# Computed affinity maturation of a nanobody against a *Halobacteriovorax marinus* acetyltransferase

The target was an acetyltransferase from *Halobacteriovorax marinus*, possibly one domain of the full protein.

Target sequence: MIIKGQKLSEVDHKTLENLKALDRAQFPFPWSEKSWEQAQLVDEYIVFYNVDVTCFCLFLMSPLEKLAHLLKITVSQSDRGKGLGKELLRSAFVQFRVQGFERSILEVETLNAPAIALYERCGFKKIHLHKKFYSNGADAHIMEIYL

Starting binder, a nanobody numbered sequentially along the chain: EVQLLESGGGLVQAGDSLRLSCAASGRTSRILQTGWFRQAPGKEREFVAAINLIGDNTYYADSVKGRFTISRDNAKNTVYLQMNSLKPEDTAIYYCAAARFPYYNPEAFRENVDYWGQGTQVTVSS

Predicted starting complex, target first:
Amino acid sequence: MIIKGQKLSEVDHKTLENLKALDRAQFPFPWSEKSWEQAQLVDEYIVFYNVDVTCFCLFLMSPLEKLAHLLKITVSQSDRGKGLGKELLRSAFVQFRVQGFERSILEVETLNAPAIALYERCGFKKIHLHKKFYSNGADAHIMEIYL
Amino acid sequence: EVQLLESGGGLVQAGDSLRLSCAASGRTSRILQTGWFRQAPGKEREFVAAINLIGDNTYYADSVKGRFTISRDNAKNTVYLQMNSLKPEDTAIYYCAAARFPYYNPEAFRENVDYWGQGTQVTVSS
Repeated sequence: MIIKGQKLSEVDHKTLENLKALDRAQFPFPWSEKSWEQAQLVDEYIVFYNVDVTCFCLFLMSPLEKLAHLLKITVSQSDRGKGLGKELLRSAFVQFRVQGFERSILEVETLNAPAIALYERCGFKKIHLHKKFYSNGADAHIMEIYL
Repeated sequence: EVQLLESGGGLVQAGDSLRLSCAASGRTSRILQTGWFRQAPGKEREFVAAINLIGDNTYYADSVKGRFTISRDNAKNTVYLQMNSLKPEDTAIYYCAAARFPYYNPEAFRENVDYWGQGTQVTVSS
């Protein structure tokens, strides 16, 4: 599978519409049109996706801290169970290491066992528990990997 | 270093509107949560409103809900607080606050503010 990685601000219109469509299809609370537009104004957003846009992950990069913050990862329902989430993250980390980034972090709801399992298989480790992190009062693990 | 600079405070009459601005400068790419707190004379600093970096999550203190609106313009690195139907009890110094993680409730945000602004005075006369 070929994974492409690029600044969100540089993604062509057709690819962007496909990313938005996948976001809407996979999440109960997808980003709004305004949220996507705002993210395109920030050069630190990097997105990785396959050619057919059946999976993607989105990072916010902090060059001064050499840090990649994973914000979103999704795989279409029809493509789940094929290791695409792990493949997205591995492709991203290869690029980030070449670019001199040193670590990646994420937040995940403590009850999201499938996502936590994916992140652990990719080498992320739990480093902190933020109580009442989400608006509904749910807790989050902060997970980290050194690249 | 991150610097937060508030502006837009002043003296207004009850029922008036006012818009505060918080301009961020420095290493702003790591700011994932921005919001407003306020402090009336002799009282503790209290939460007012918060918005995440993308702007898709906002939340408010009960005392201002329906009257205040938080928004942002990432091209200007600026967060706004639109304050409508102002009351004398809204009189306070308003502080911009920022954090390096996206906190989605007031308790978590209050406890984990990384950067504070200098404050701007809002005075609402009857």

No measured affinities stand behind the outcomes below; like the structures, they are computed predictions.

## Lysine for Arg30 and leucine for Ile54

The first mutant carried two mutations, lysine in place of Arg30 in CDR1 and leucine in place of Ile54 in CDR2. The model suggested that this pair left affinity for the target lower than before. The starting nanobody remained the running best. Neither binder could be placed on the target with confidence, so no contacts were available to explain the drop. Both mutations were conservative, one keeping a positive charge and the other keeping a greasy side chain of equal size. Because they were made together, the loss could not be assigned to either.

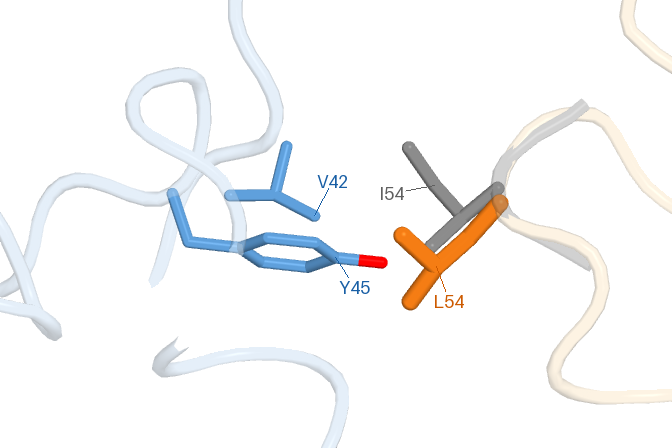
Close-up of lysine for Arg30 with leucine for Ile54, showing the Ile54 site near target residues Val42 and Tyr45, with the old binder laid onto the new pose; the old side chain is gray, the new one orange and the target blue. These views use one predicted model apiece and draw its polar contacts as dashes; a bond that most other predictions lack is treated as absent in the text.

## Serine for Arg30

This mutant had serine in place of Arg30, in CDR1. The mutation, when compared with the running best, produced roughly equivalent predicted binding, and it was not carried forward. Serine is small and uncharged, so the long, positively charged arginine side chain was lost entirely. The placement of the binder was still uncertain before and after, and no contact could be read with trust. The near-tie nonetheless hinted that the arginine contributed little in this background.

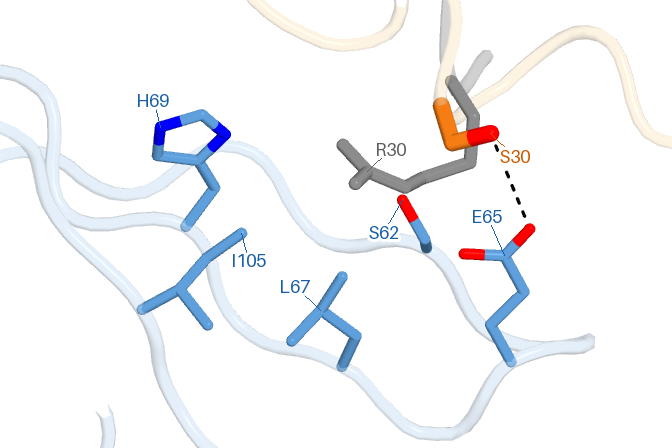
Close-up of serine for Arg30, with target residues Ser62, Glu65, Leu67, His69 and Ile105 drawn.

## Aspartate for Asn112

It was the mutant with aspartate in place of Asn112, late in CDR3, whose binding was assessed next, and that binding was predicted to be weaker than that of the running best. Asn112 therefore stayed. The two side chains are nearly the same size, but aspartate carries a negative charge where asparagine is neutral. That charge was the main chemical difference and may have been unwelcome, although the modelled poses were too uncertain to show why.

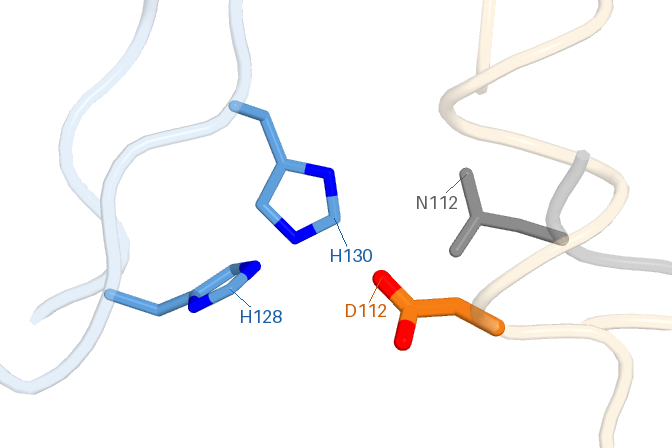
Close-up of aspartate for Asn112, with target residues His128 and His130 drawn.

## Glycine for Ile54

Glycine was put in place of Ile54, in CDR2. The model suggested that this left affinity for the target about where it was, and the running best did not change. The mutation removed the whole hydrophobic side chain, which would normally be costly at a buried contact. With no dependable pose for either version, it was unclear whether Ile54 was buried against the target at all, and the structures gave no reason for the similar result.

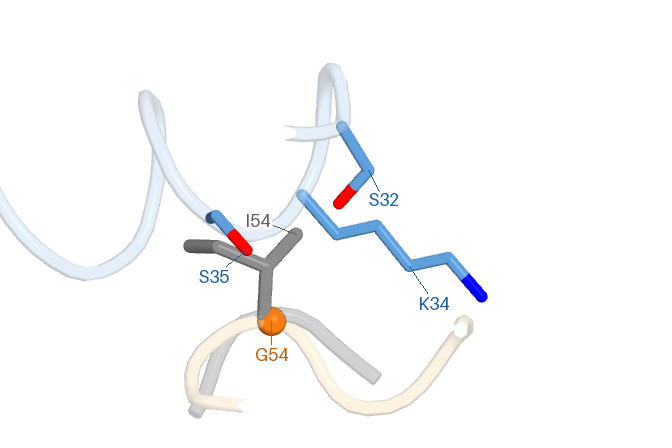
Close-up of glycine for Ile54, with target residues Ser32, Lys34 and Ser35 drawn and the old binder laid onto the new pose.

## Asparagine for Phe101

Asparagine in place of Phe101, near the start of CDR3, when compared with the running best, produced looser predicted binding. Phenylalanine was retained. The mutation exchanged a large aromatic ring for a smaller, polar amide. A loss of hydrophobic packing would fit the result, but this was only an inference, since neither binder had a trustworthy position on the target.

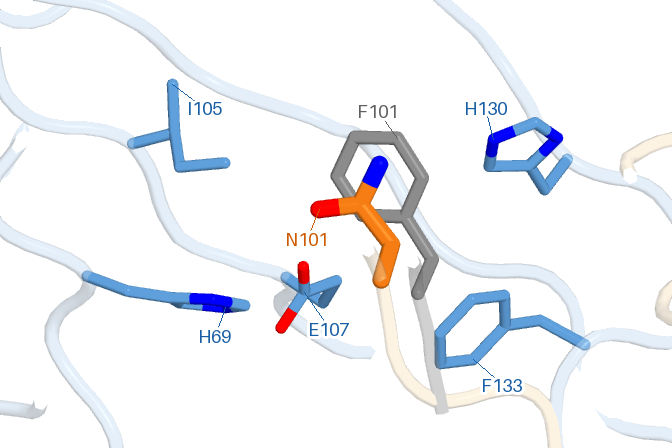
Close-up of asparagine for Phe101, with target residues His69, Ile105, Glu107, His130 and Phe133 drawn.

## Lysine for Arg30

It was the mutant with lysine in place of Arg30 in CDR1, now without any second mutation, whose binding was assessed here, and that binding was predicted to be weaker than that of the running best. Arg30 stayed. Lysine on its own was thus unfavorable, which could account for the earlier double mutant without blaming leucine at position 54. Keeping the positive charge was evidently not enough, and the unresolved poses offered no further explanation.

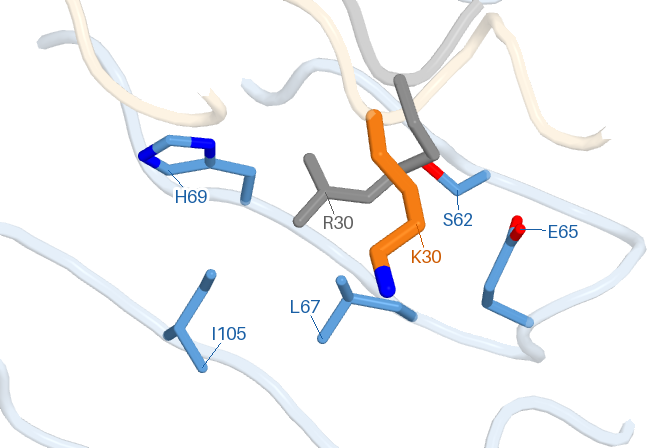
Close-up of lysine for Arg30, with target residues Ser62, Glu65, Leu67, His69 and Ile105 drawn.

## Threonine for Gly55

This mutant had threonine in place of Gly55, in CDR2. The model suggested that the mutation left affinity for the target higher than before, and it was carried forward. The binder could now be placed well enough to read contacts, and Thr55 made slight contact with the target's Ser32 and Ser35. Threonine gave the loop a small side chain where glycine had none, which may have helped it settle against this polar patch. The contact was so light that it probably did not explain the whole gain.

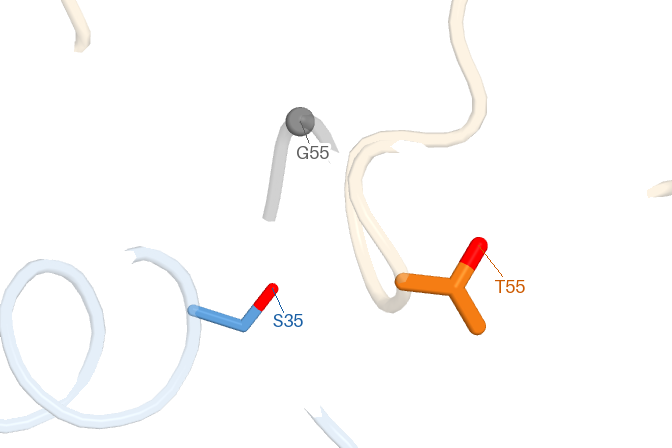
Close-up of threonine for Gly55, with target residue Ser35 drawn and the old binder laid onto the new pose.

## Tyrosine for Pro102

Tyrosine in place of Pro102, in CDR3, when compared with the running best, produced far looser predicted binding. The proline was kept. In the running best, Pro102 lay against the target's Phe133. With tyrosine there, the model no longer gave a reliable placement, so that contact could not be counted on. The likely reason was size: tyrosine is much bulkier than proline and may not have fitted in the same space.

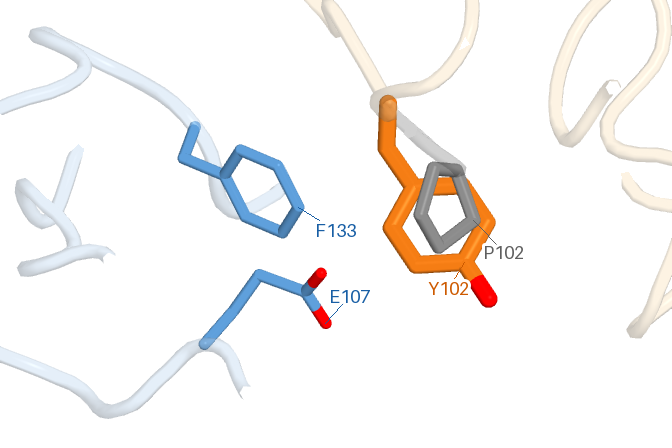
Close-up of tyrosine for Pro102, with target residues Glu107 and Phe133 drawn and the variant laid onto the earlier design's pose.

## Valine for Tyr104

It was the mutant with valine in place of Tyr104, in CDR3, whose binding was assessed here, and that binding was predicted to be much weaker than that of the running best. Tyr104 stayed. Its side chain had packed against the target's Phe133, Tyr134 and Ser135, while its backbone hydrogen-bonded to the backbone of Phe133. Valine is hydrophobic but small and has no aromatic ring, so it probably could not cover the same surface. No dependable pose survived the mutation.

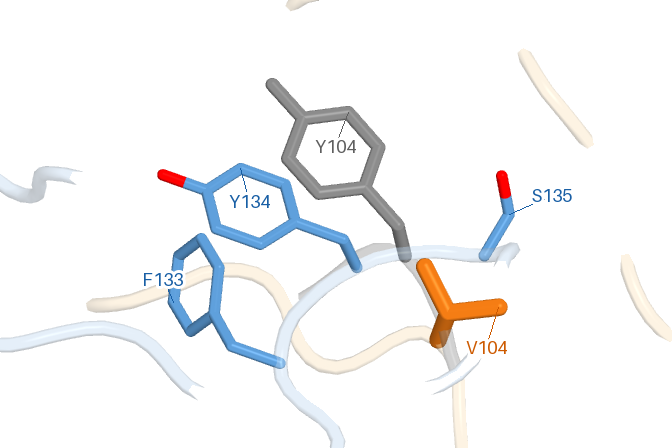
Close-up of valine for Tyr104, with target residues Phe133, Tyr134 and Ser135 drawn and the variant laid onto the earlier design's pose.

## Glycine for Phe101

Glycine was put in place of Phe101, in CDR3. The model suggested that this left affinity for the target far lower than before, and the phenylalanine was kept. In the running best, its ring packed against the target's His69, Ile105, Glu107, Phe133 and Ile142. Glycine has no side chain to fill that space, and the predicted placement became unreliable. Together with the earlier asparagine result, this pointed to a need for hydrophobic bulk at the position.

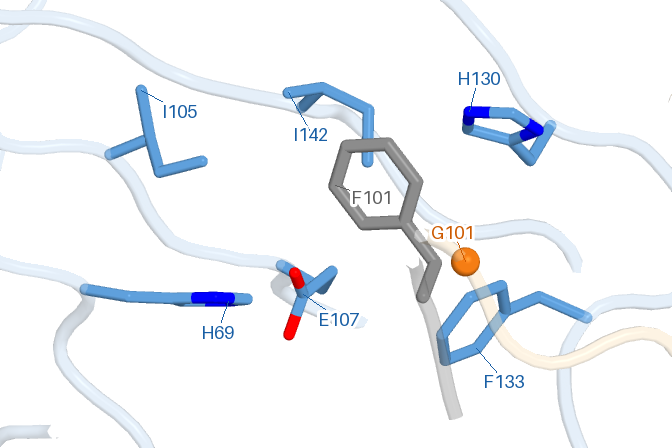
Close-up of glycine for Phe101, with target residues His69, Ile105, Glu107, His130, Phe133 and Ile142 drawn and the variant laid onto the earlier design's pose.

## Glycine for Ala108

Glycine in place of Ala108, in CDR3, when compared with the running best, produced tighter predicted binding. The mutation joined Thr55 in the running best. Ala108 had only grazed the target's Lys131, Lys132 and Phe133, and Gly108 kept slight contact with the two lysines. Elsewhere, the binder's Arg72 gained a hydrogen bond to the target's Gln38. Glycine's small size and flexibility may have let the binder settle better, since little was gained at position 108 itself.

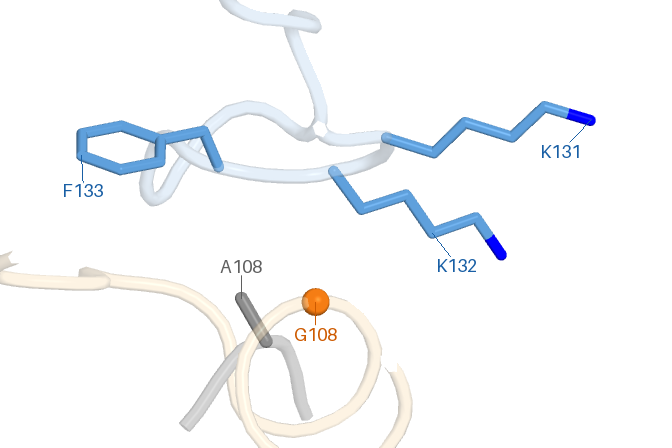
Close-up of glycine for Ala108, with target residues Lys131, Lys132 and Phe133 drawn.

## Leucine for Ile54

It was the mutant with leucine in place of Ile54, in CDR2, whose binding was assessed here, and that binding was predicted to be stronger than that of the running best. Leucine was carried forward. Both side chains packed against the target's Trp31 and Leu71, but with leucine the residue's backbone also hydrogen-bonded to the backbone of Ser32 and to Ser35. The binder's Tyr104 gained packing on the target's Phe29, and the backbone of Gly108 bonded to that of Lys132. Leucine's different branching may have let this loop sit closer.

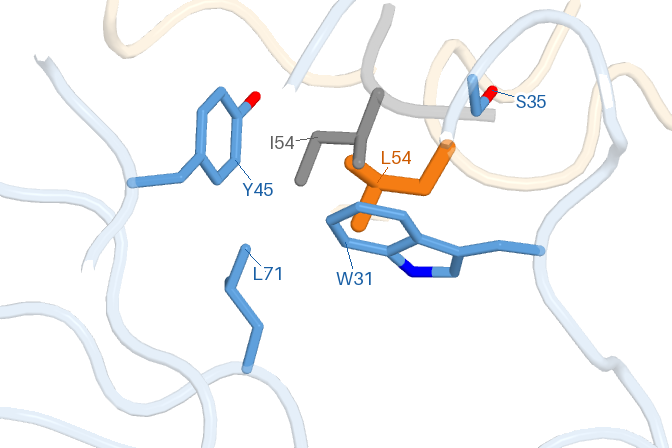
Close-up of leucine for Ile54, with target residues Trp31, Ser35, Tyr45 and Leu71 drawn.

## Isoleucine for Gly108

This mutant had isoleucine in place of Gly108, in CDR3. The model suggested that the mutation left affinity for the target far lower than before, and glycine stayed. Ile108 packed against the target's His130 and Phe133, but the backbone hydrogen bond to Lys132 disappeared. New hydrogen bonds joined the binder's Ser29 to Glu44, Arg72 to Ser32, and Asn74 to the backbone of Lys34. Against these, Arg30 lost its packing on Leu67, Leu32 on Leu60, and Leu54 on Leu71. The bulky side chain probably forced the binder to shift, at a cost the new contacts did not repay.

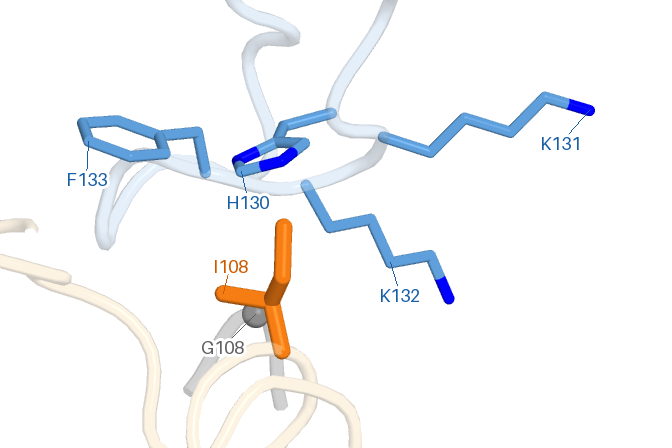
Close-up of isoleucine for Gly108, with target residues His130, Lys131, Lys132 and Phe133 drawn.

## Serine for Gly108

Serine in place of Gly108, in CDR3, when compared with the running best, produced looser predicted binding. Glycine was retained again. The serine side chain formed a hydrogen bond to the backbone of the target's Lys131, while the backbone-to-backbone bond between position 108 and Lys132 was lost. One hydrogen bond had in effect replaced another, yet the outcome was worse. Even a small side chain seemed to disturb the close backbone approach that glycine allowed.

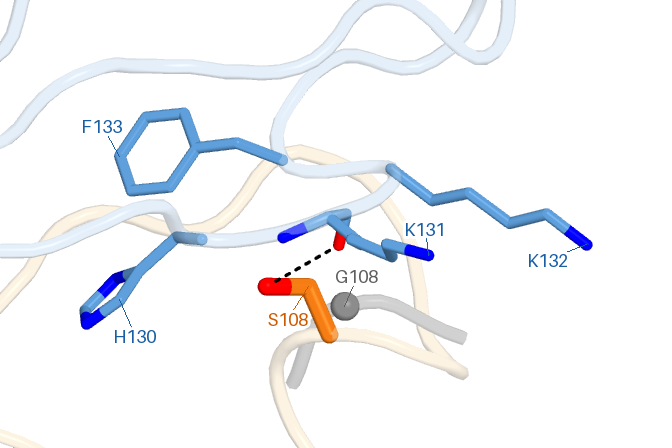
Close-up of serine for Gly108, with target residues His130, Lys131, Lys132 and Phe133 drawn.

## Valine for Arg30 and threonine for Arg110

It was the double mutant with valine in place of Arg30, in CDR1, and threonine in place of Arg110, in CDR3, whose binding was assessed here, and that binding was predicted to be stronger than that of the running best. Both mutations were carried forward. Arg30 had packed on the target's Ser62 and Leu67 and formed a salt bridge with Glu65, but it also lay near the like-charged Arg103 of the target. Val30 only brushed Leu60 and Ser62. The binder's Arg100 now formed the salt bridge with Glu65, and Ser29 hydrogen-bonded to Glu44, while Leu54 lost its packing on Leu71. Position 110 had no steady contact with the target before or after. Relief from the nearby like charge may have helped, but the two mutations were not separated.

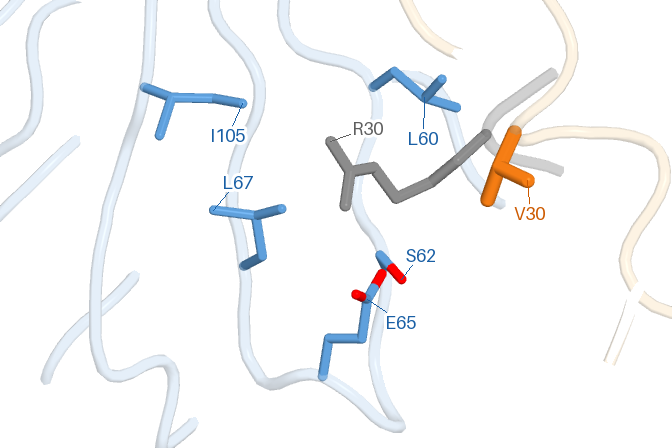
Close-up of valine for Arg30 with threonine for Arg110, showing the position 30 site with target residues Leu60, Ser62, Glu65, Leu67 and Ile105 drawn.

## The overall best design

The last mutant was the overall best, and its predicted affinity was far higher than that of the starting nanobody. It combined Val30, Leu54, Thr55, Gly108 and Thr110, and its modelled interface was confident.

Final binder sequence: EVQLLESGGGLVQAGDSLRLSCAASGRTSVILQTGWFRQAPGKEREFVAAINLLTDNTYYADSVKGRFTISRDNAKNTVYLQMNSLKPEDTAIYYCAAARFPYYNPEGFTENVDYWGQGTQVTVSS

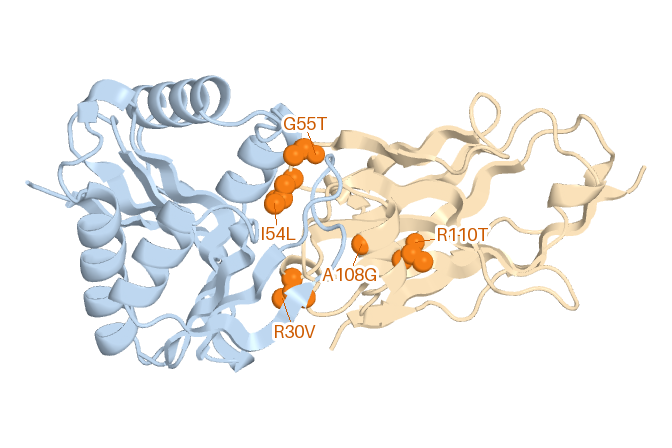
The whole final complex, with the target in pale blue, the binder in pale orange and the side chains that differ from the start as orange spheres.

## What this target wants from a binder

The predictions favored a CDR3 built around aromatic and hydrophobic contacts. Phe101 filled a site lined by the target's His69, Ile105, His130, Phe133 and Ile142, and both asparagine and glycine were worse there. Tyr104 spread over Phe29, Phe133, Tyr134 and Ser135, and valine was a poor substitute. Pro102 fitted against Phe133, where tyrosine was strongly disfavored.

Position 108 favored glycine, whose backbone bonded to that of Lys132. Alanine, serine and isoleucine all ranked below it, so side chains there are best avoided. Asn112 packed on His130 in the final model, and the one replacement tried, aspartate, was worse.

In CDR2, leucine at 54 packed on Trp31 while its backbone bonded to Ser32 and Ser35. Threonine at 55 was favored over glycine and packed on Phe29 in the final model.

Position 30 did not need a positive charge: lysine was worse and serine about equal to arginine in the early background. Valine appeared only alongside Thr110, so its own value remains open. Charge seemed more useful where it met a partner, as with the binder's Arg100 beside Glu65 and its Glu107 beside Lys132, though neither residue was tested by mutation.